The target was a non-specific serine/threonine protein kinase.

Target sequence: MGYGTLDNGDWLMVGMSIFSKDRSVELRMQDDGKLAIYYNNRCAWQSTDQQISNAKGAIMQGDGNFCIYDKNGKATWHTNTAAPKGDNKTFVAVQDDGNLVLYRDGGATPIWSSKSNK

Starting nanobody, numbered sequentially along the chain: AVQLQASGGGFVQPGGSLRLSCAASGFTFSEYLMGWFRQAPGKEREFVSTILWGSGSTYYADSVKGRFTISRDNSKNTVYLQMNSLRAEDTATYYCAAREIYGSEAYPRLYWGQGTQVTVSS

Backbone model:
């Protein structure tokens, strides 16, 4: 697995995290149904204020949308980056600067950011 | 300074093969996304292929998938594009590109090298 990325088609399941290259930034898929970014012992960003109890995980979809689903298959949050904004070469990166960024064109074009820079 | 030098272009018949190389300097090569883009006369520059740092995940434009293979040699600071089954529509100037995905910048910029011409004709 590459450091700090979810490749197109990959899941981040509830209870799992990925870390930036220097491991200073954590993207956590929480059991309360939120994605969250942590650095410096604080939550710098979260996907939503609303909690859900039956979350499954987040997926970097083949259409370029990055989505949280519950166990019933219902999308509960998304970046709204489905085609034509995203593509089937879109991936998510957790960066050492504290930002979460979606890149399309295999990394050439940023299309979404959490804006959680340090 | 970031420097990218692409080479290996030339004239080739349809169905032929070429291997492009891009030598890189001025940055920690293994930490960068590397890629190839191309531009035919009168057209916008288009994505061809990228290879990520670390595990080396690869992405290809649909028009080249199955025919082109990107690879990198981190010990030589070099990225390659093996182009097989070349077609007339592959004729373009091919550009090597680099982007730092891991770093301190919120929106790391894409660096471009000089291009190398690939011409596919009978």
């Amino acid at each position: 697995m590459g450091y700090g990325t979810l490749d197109n088609g990959d899941w981040l399941m509830v209870g799992m995290s990925i870390f930036s290259k220097d491991r200073s930034v954590e993207l956590r898929m929480q059991d309360d149904g939120k994605l969250a970014i942590y650095y410096n012992n604080r939550c710098a960003w979260q996907s939503t204020d609303q909690q859900i109890s039956n979350a499954k995980g987040a997926i970097m979809q083949g259409d370029g949308n990055f989505c949280i689903y519950d166990k019933n298959g219902k999308a509960t949050w998304h970046t709204n980056t489905a085609a034509p904004k995203g593509d089937n070469k879109t991936f998510v990166a957790v960066q050492d600067d504290g930002n979460l960024v979606l890149y399309r064109d295999g990394g050439a074009t940023p299309i979404w950011s959490s804006k959680s820079n340090k | 300074a970031v420097q990218l030098q692409a080479s290996g272009g030339g004239f080739v018949q349809p169905g032929g093969s070429l291997r492009l190389s891009c030598a890189a300097s001025g940055f920690t090569f293994s930490e960068y996304l590397m890629g190839w883009f191309r531009q035919a006369p009168g057209k916008e520059r288009e994505f061809v292929s990228t290879i990520l740092w670390g595990s080396g995940s690869t992405y290809y434009a649909d028009s080249v998938k199955g025919r082109f293979t990107i690879s990198r040699d981190n010990s030589k600071n070099t990225v390659y594009l093996q182009m097989n089954s070349l077609r007339a529509e592959d004729t373009a100037t091919y550009y090597c590109a680099a982007r730092e995905i891991y770093g301190s910048e919120a929106y790391p910029r894409l660096y471009w090298g000089q291009g190398t011409q690939v011409t596919v004709s009978s």

All structures and outcomes described here are model predictions, untested by experiment.

## Round 1: I101Y

In the binder's CDR3, I101 rested against target Y103. The edit I101Y was strongly disfavored by the calculation, and the starting design remained the baseline. The variant could not be placed reliably on the target, perhaps because a phenol ring needed more room than this site offered.

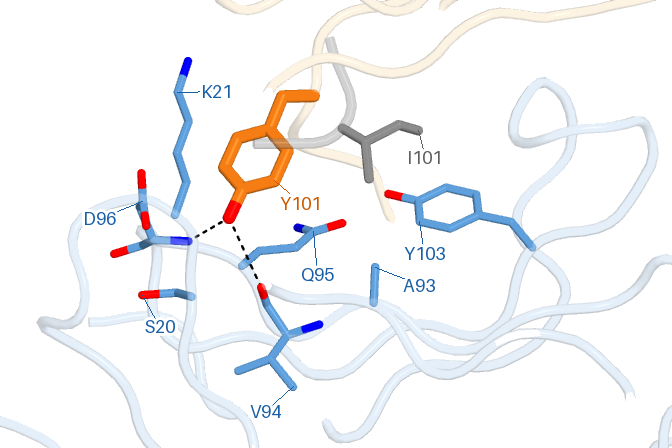
Close-up of I101Y, with the old side chain in gray, the new one in orange and target residues, including A93 and Y103, in blue. Only one of the repeated predictions is pictured each time, with dashes for its possible hydrogen bonds; some don't hold up in repeat predictions, and the text doesn't count them.

## Round 2: S57N

S57N put an amide in place of a CDR2 hydroxyl that hydrogen-bonded to target D7. The calculation disfavored it. No dependable binding geometry emerged, but the longer side chain may have been poorly positioned to meet the aspartate.

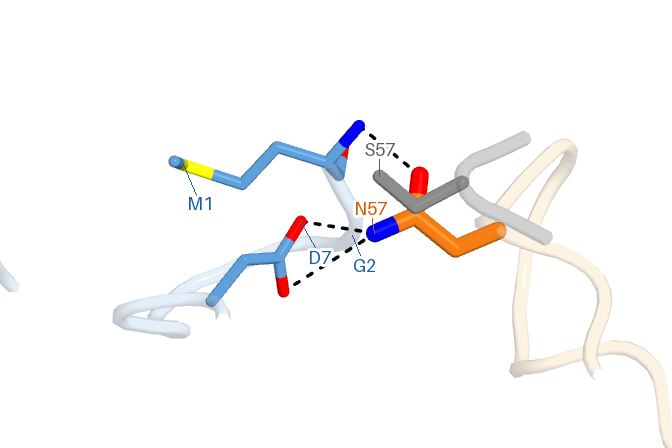
S57N is shown with target M1, G2 and D7.

## Round 3: L52N

Also in CDR2, L52 lay against target F91. Replacing it through L52N was disfavored. The resulting complex was uncertain, though a polar amide would plausibly make a poorer partner than leucine for an aromatic ring.

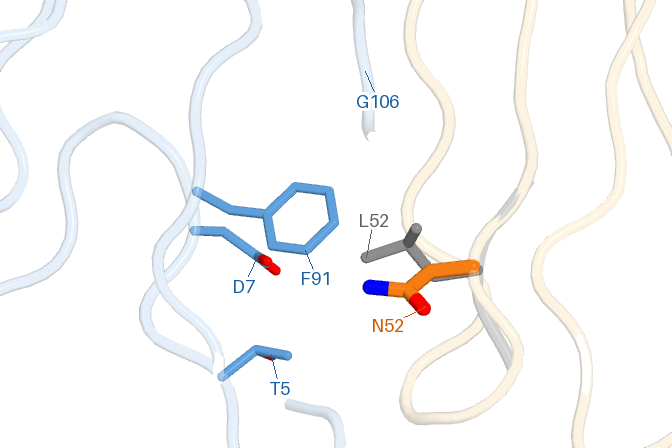
L52N is shown with target T5, D7, F91 and G106.

## Round 4: T50A

Binder T50, in CDR2, touched target G106 and hydrogen-bonded to its backbone. The calculation strongly disfavored trimming it with T50A. The variant had no trustworthy placement, and loss of the bonding hydroxyl was a likely cause.

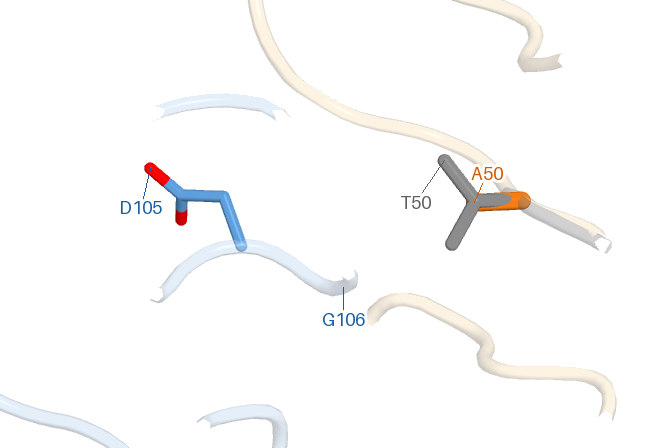
T50A is laid onto the baseline pose beside target D105 and G106.

## Round 5: R99S

R99S shortened a CDR3 arginine that contacted target A108 and hydrogen-bonded to the backbone of target G107 and A108. This edit was disfavored, leaving the baseline unchanged. Its contacts could not be assigned, but serine was presumably too short to reach that backbone.

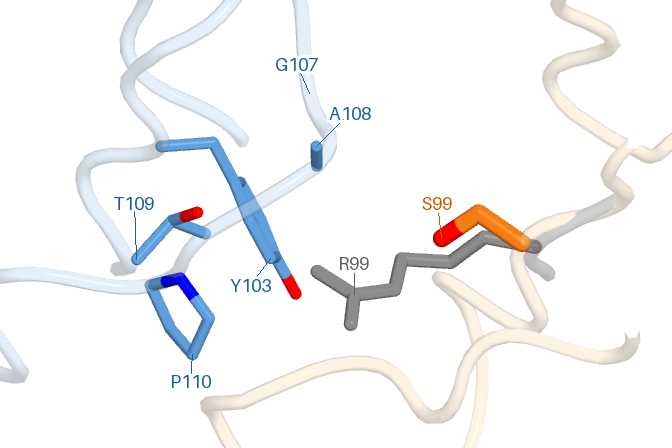
R99S is overlaid on the baseline pose near target Y103, G107 and A108.

## Round 6: W53P

In CDR2, W53 hydrogen-bonded to the backbone of target Y3 and leaned on target T5. W53P was favored by the calculation and became the baseline.

Proline made no consistent target contact. Elsewhere, binder I101 traded target Y103 for F91, and binder Y102 gained a backbone-to-backbone hydrogen bond with target D96. Binder Y59 lost its bond to target D7, and binder R99 its packing against target A108. These exchanges did not clearly explain the gain, although proline may have usefully stiffened the loop.

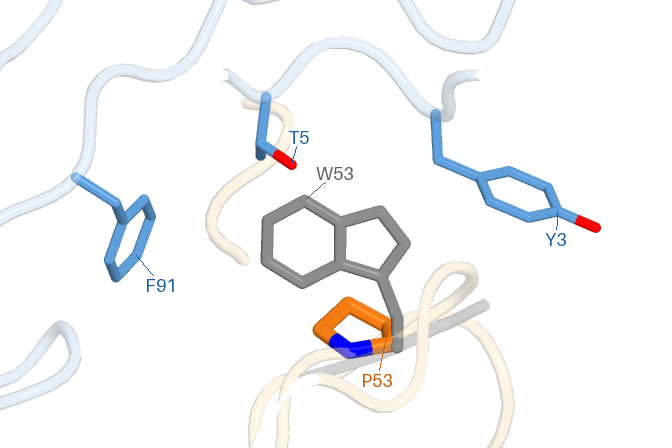
W53P is shown with target Y3, T5 and F91.

## Round 7: S57E

S57E introduced a negative charge where the CDR2 serine hydrogen-bonded to target D7. Against the new baseline, it was strongly disfavored. No reliable complex was obtained. As with asparagine, extra length may have spoiled the bond, here probably compounded by repulsion between carboxylates.

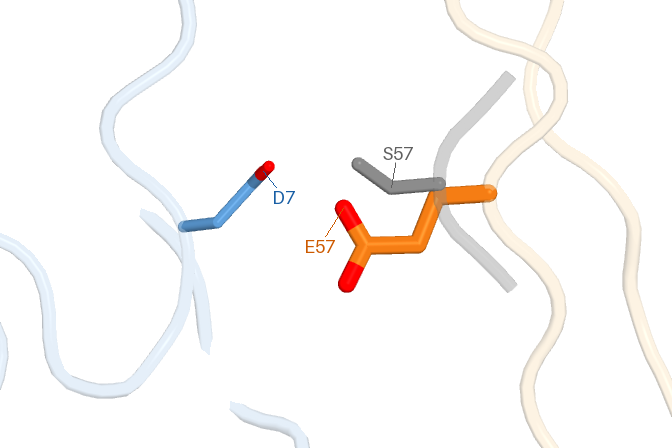
S57E is shown beside target D7.

## Round 8: Y102G

Y102G removed a CDR3 side chain that touched target Y3 and K21. The tyrosine also hydrogen-bonded to the backbone of Y3 and, through its own backbone, to that of target D96. The calculation favored the edit, which joined W53P in the baseline.

Glycine kept only the bond to D96, while binder I101 regained contact with target Y103. Less bulk or greater backbone freedom may have let CDR3 settle better, outweighing the lost contacts.

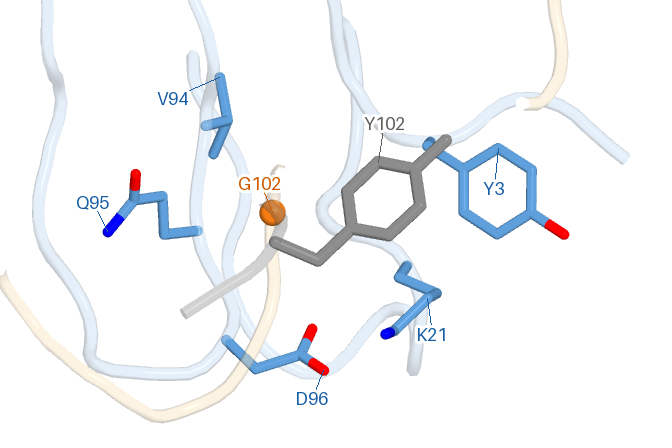
Y102G is shown with target residues including Y3, K21 and D96.

## Round 9: T50E

T50E placed a carboxylate at the CDR2 position that bonded to the backbone of target G106. It was strongly disfavored, and the binder's placement became uncertain. Charged glutamate cannot donate a side-chain hydrogen bond, and nearby target D105 may have repelled it.

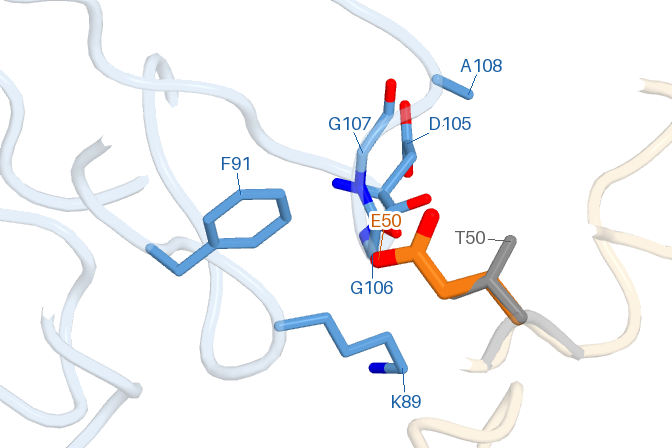
T50E is laid onto the baseline pose near target F91, D105 and G106.

## Round 10: T50V

T50V kept the branched shape of the threonine beside target G106 but swapped its hydroxyl for a methyl. The calculation strongly disfavored this too. Although no dependable contacts could be read, the comparison suggested that shape alone was insufficient and the hydroxyl mattered.

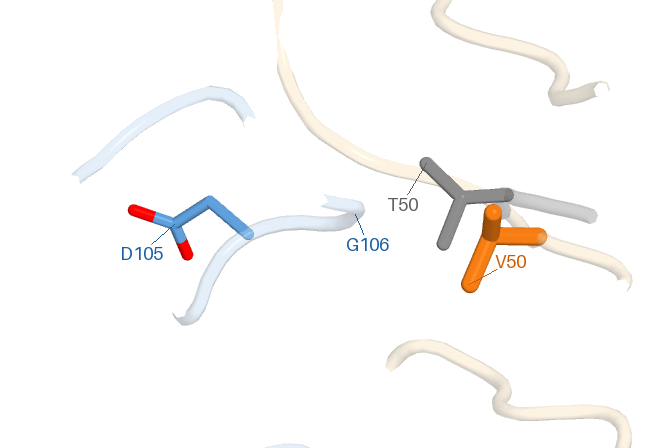
T50V is shown with target D105 and G106.

## Round 11: E31D

In CDR1, E31 lay against target K21 and formed a salt bridge with it. E31D was neither clearly favored nor disfavored, so the baseline kept glutamate. Aspartate preserved both interactions, suggesting that either length of acid could serve here.

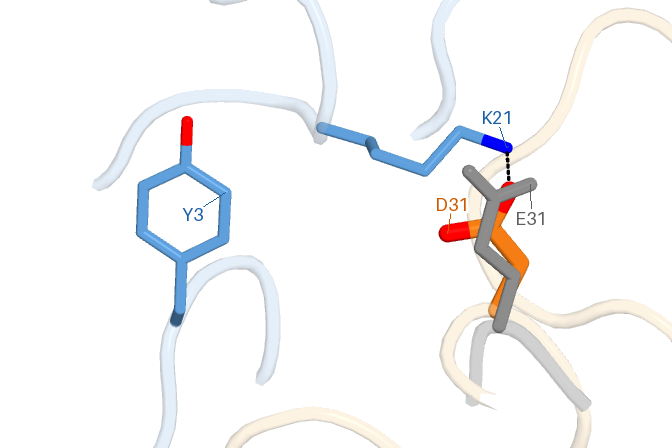
E31D is shown with target Y3 and K21.

## Round 12: R99N

R99N substituted a short amide for the CDR3 arginine, which still hydrogen-bonded to the backbone of target G107 and A108. The variant was strongly disfavored and could not be positioned with confidence. Together with R99S, this suggested that a polar group could not replace arginine's reach or charge.

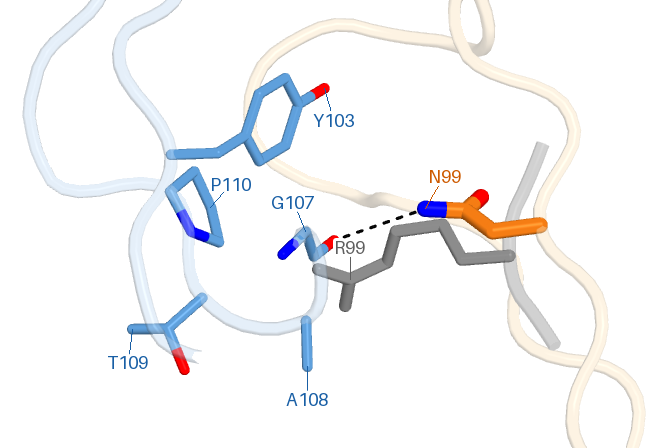
R99N is shown with target residues including Y103, G107 and A108.

## Round 13: G103R

Binder G103, in CDR3, made backbone-to-backbone hydrogen bonds with target D96 and D97. The calculation strongly disfavored G103R.

The binder shifted, and arginine touched target M1 instead. Binder R99, I101 and S104 gained contacts with target A108, Y3 and D97, respectively. However, binder E31 lost its salt bridge to target K21, and binder S57 and Y59 lost their hydrogen bonds to target D7 and N8. The close backbone approach probably could not accommodate so large a side chain.

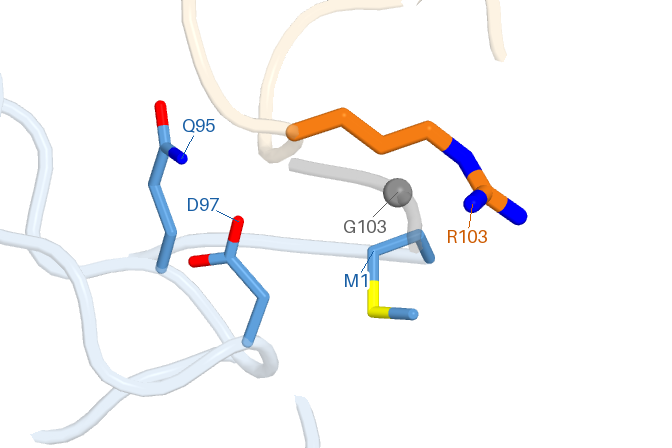
G103R is shown near target M1, Q95 and D97, with the old binder laid onto the new pose.

## Round 14: T50Y

T50Y replaced the CDR2 threonine bonded to target G106 with a residue bearing its hydroxyl on a ring. This was strongly disfavored, with no convincing complex. Tyrosine probably crowded the site and held its hydroxyl too far out to reproduce the bond.

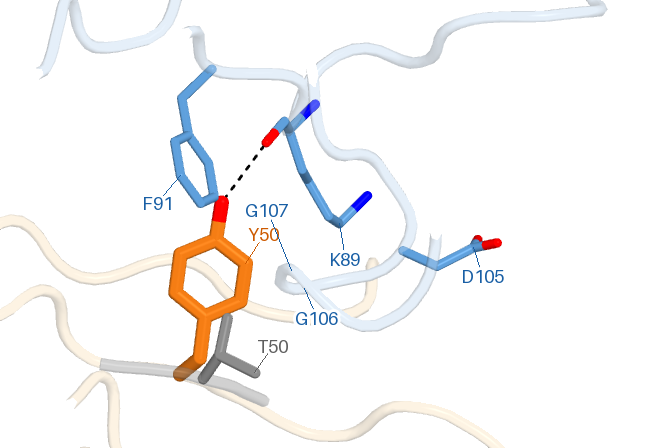
T50Y is shown with target residues including K89, F91 and G106.

## Round 15: E100D

E100D shortened a CDR3 acid that formed a salt bridge with target K21. The calculation strongly favored it, and it was carried into the baseline.

Aspartate retained the bridge. Binder L52 gained packing against target T5, as did binder Y107 against target V101 and S113. The shorter link to lysine may have allowed a snugger fit across the interface.

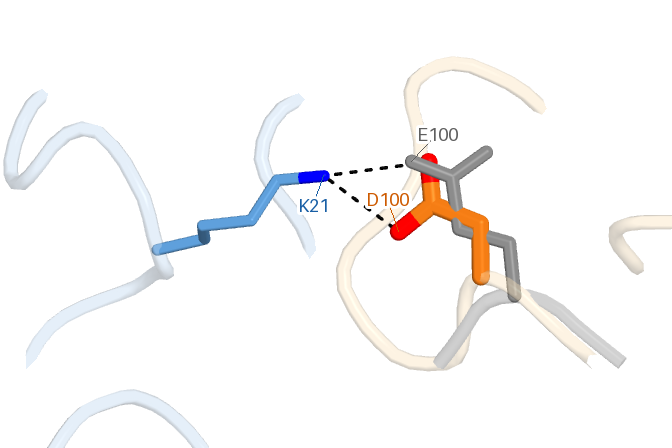
E100D is shown beside target K21.

## Round 16: I101Y

I101Y was applied to the updated baseline, where the CDR3 isoleucine touched both target F91 and Y103. It was again strongly disfavored and was not kept. The binding geometry was unresolved, consistent with a site still too tight for tyrosine despite the neighboring edits.

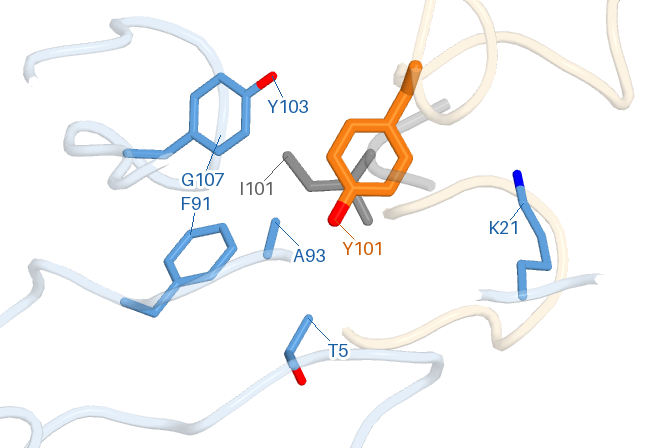
I101Y is shown with target residues including F91, A93 and Y103.

## The resulting design

The best design combined W53P, Y102G and E100D, and the calculation strongly favored it over the start.

Final sequence: AVQLQASGGGFVQPGGSLRLSCAASGFTFSEYLMGWFRQAPGKEREFVSTILPGSGSTYYADSVKGRFTISRDNSKNTVYLQMNSLRAEDTATYYCAARDIGGSEAYPRLYWGQGTQVTVSS

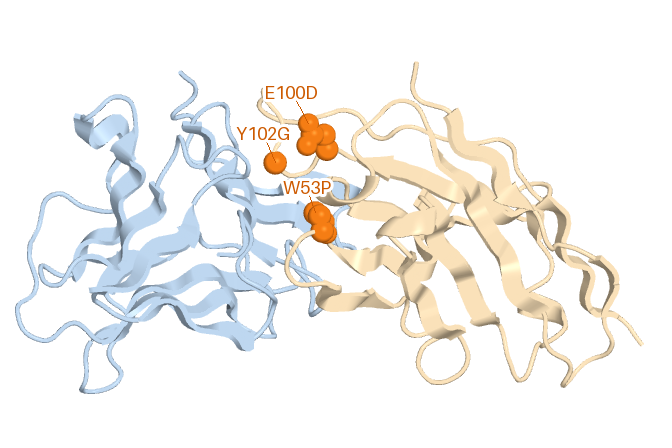
The whole final complex is shown with the target in pale blue, the binder in pale orange and the side chains changed by W53P, E100D and Y102G as orange spheres.

The predictions favored a binder that hydrogen-bonded to the target's backbone from G106 to A108, using the compact hydroxyl-bearing T50 and the long, basic R99. They also favored aliphatic binder residues against the target's aromatics, with L52 on F91 and I101 on F91 and Y103, and the small binder S57 beside target D7. Target K21 was met by acids, preferably aspartate at binder position 100 and either acid at 31.

At binder positions 53 and 102, proline and glycine were preferred to the large aromatics. Binder G102 and G103 met the target's D96–D97 loop backbone to backbone. Binder F47, Y59, D62 and Y107 were among the other contacts, but were never varied.

The changes to avoid, by these predictions, were added bulk at binder positions 101 and 103, a polar amide at 52, longer or acidic residues at 57, short polar residues at 99, and every tested replacement of T50.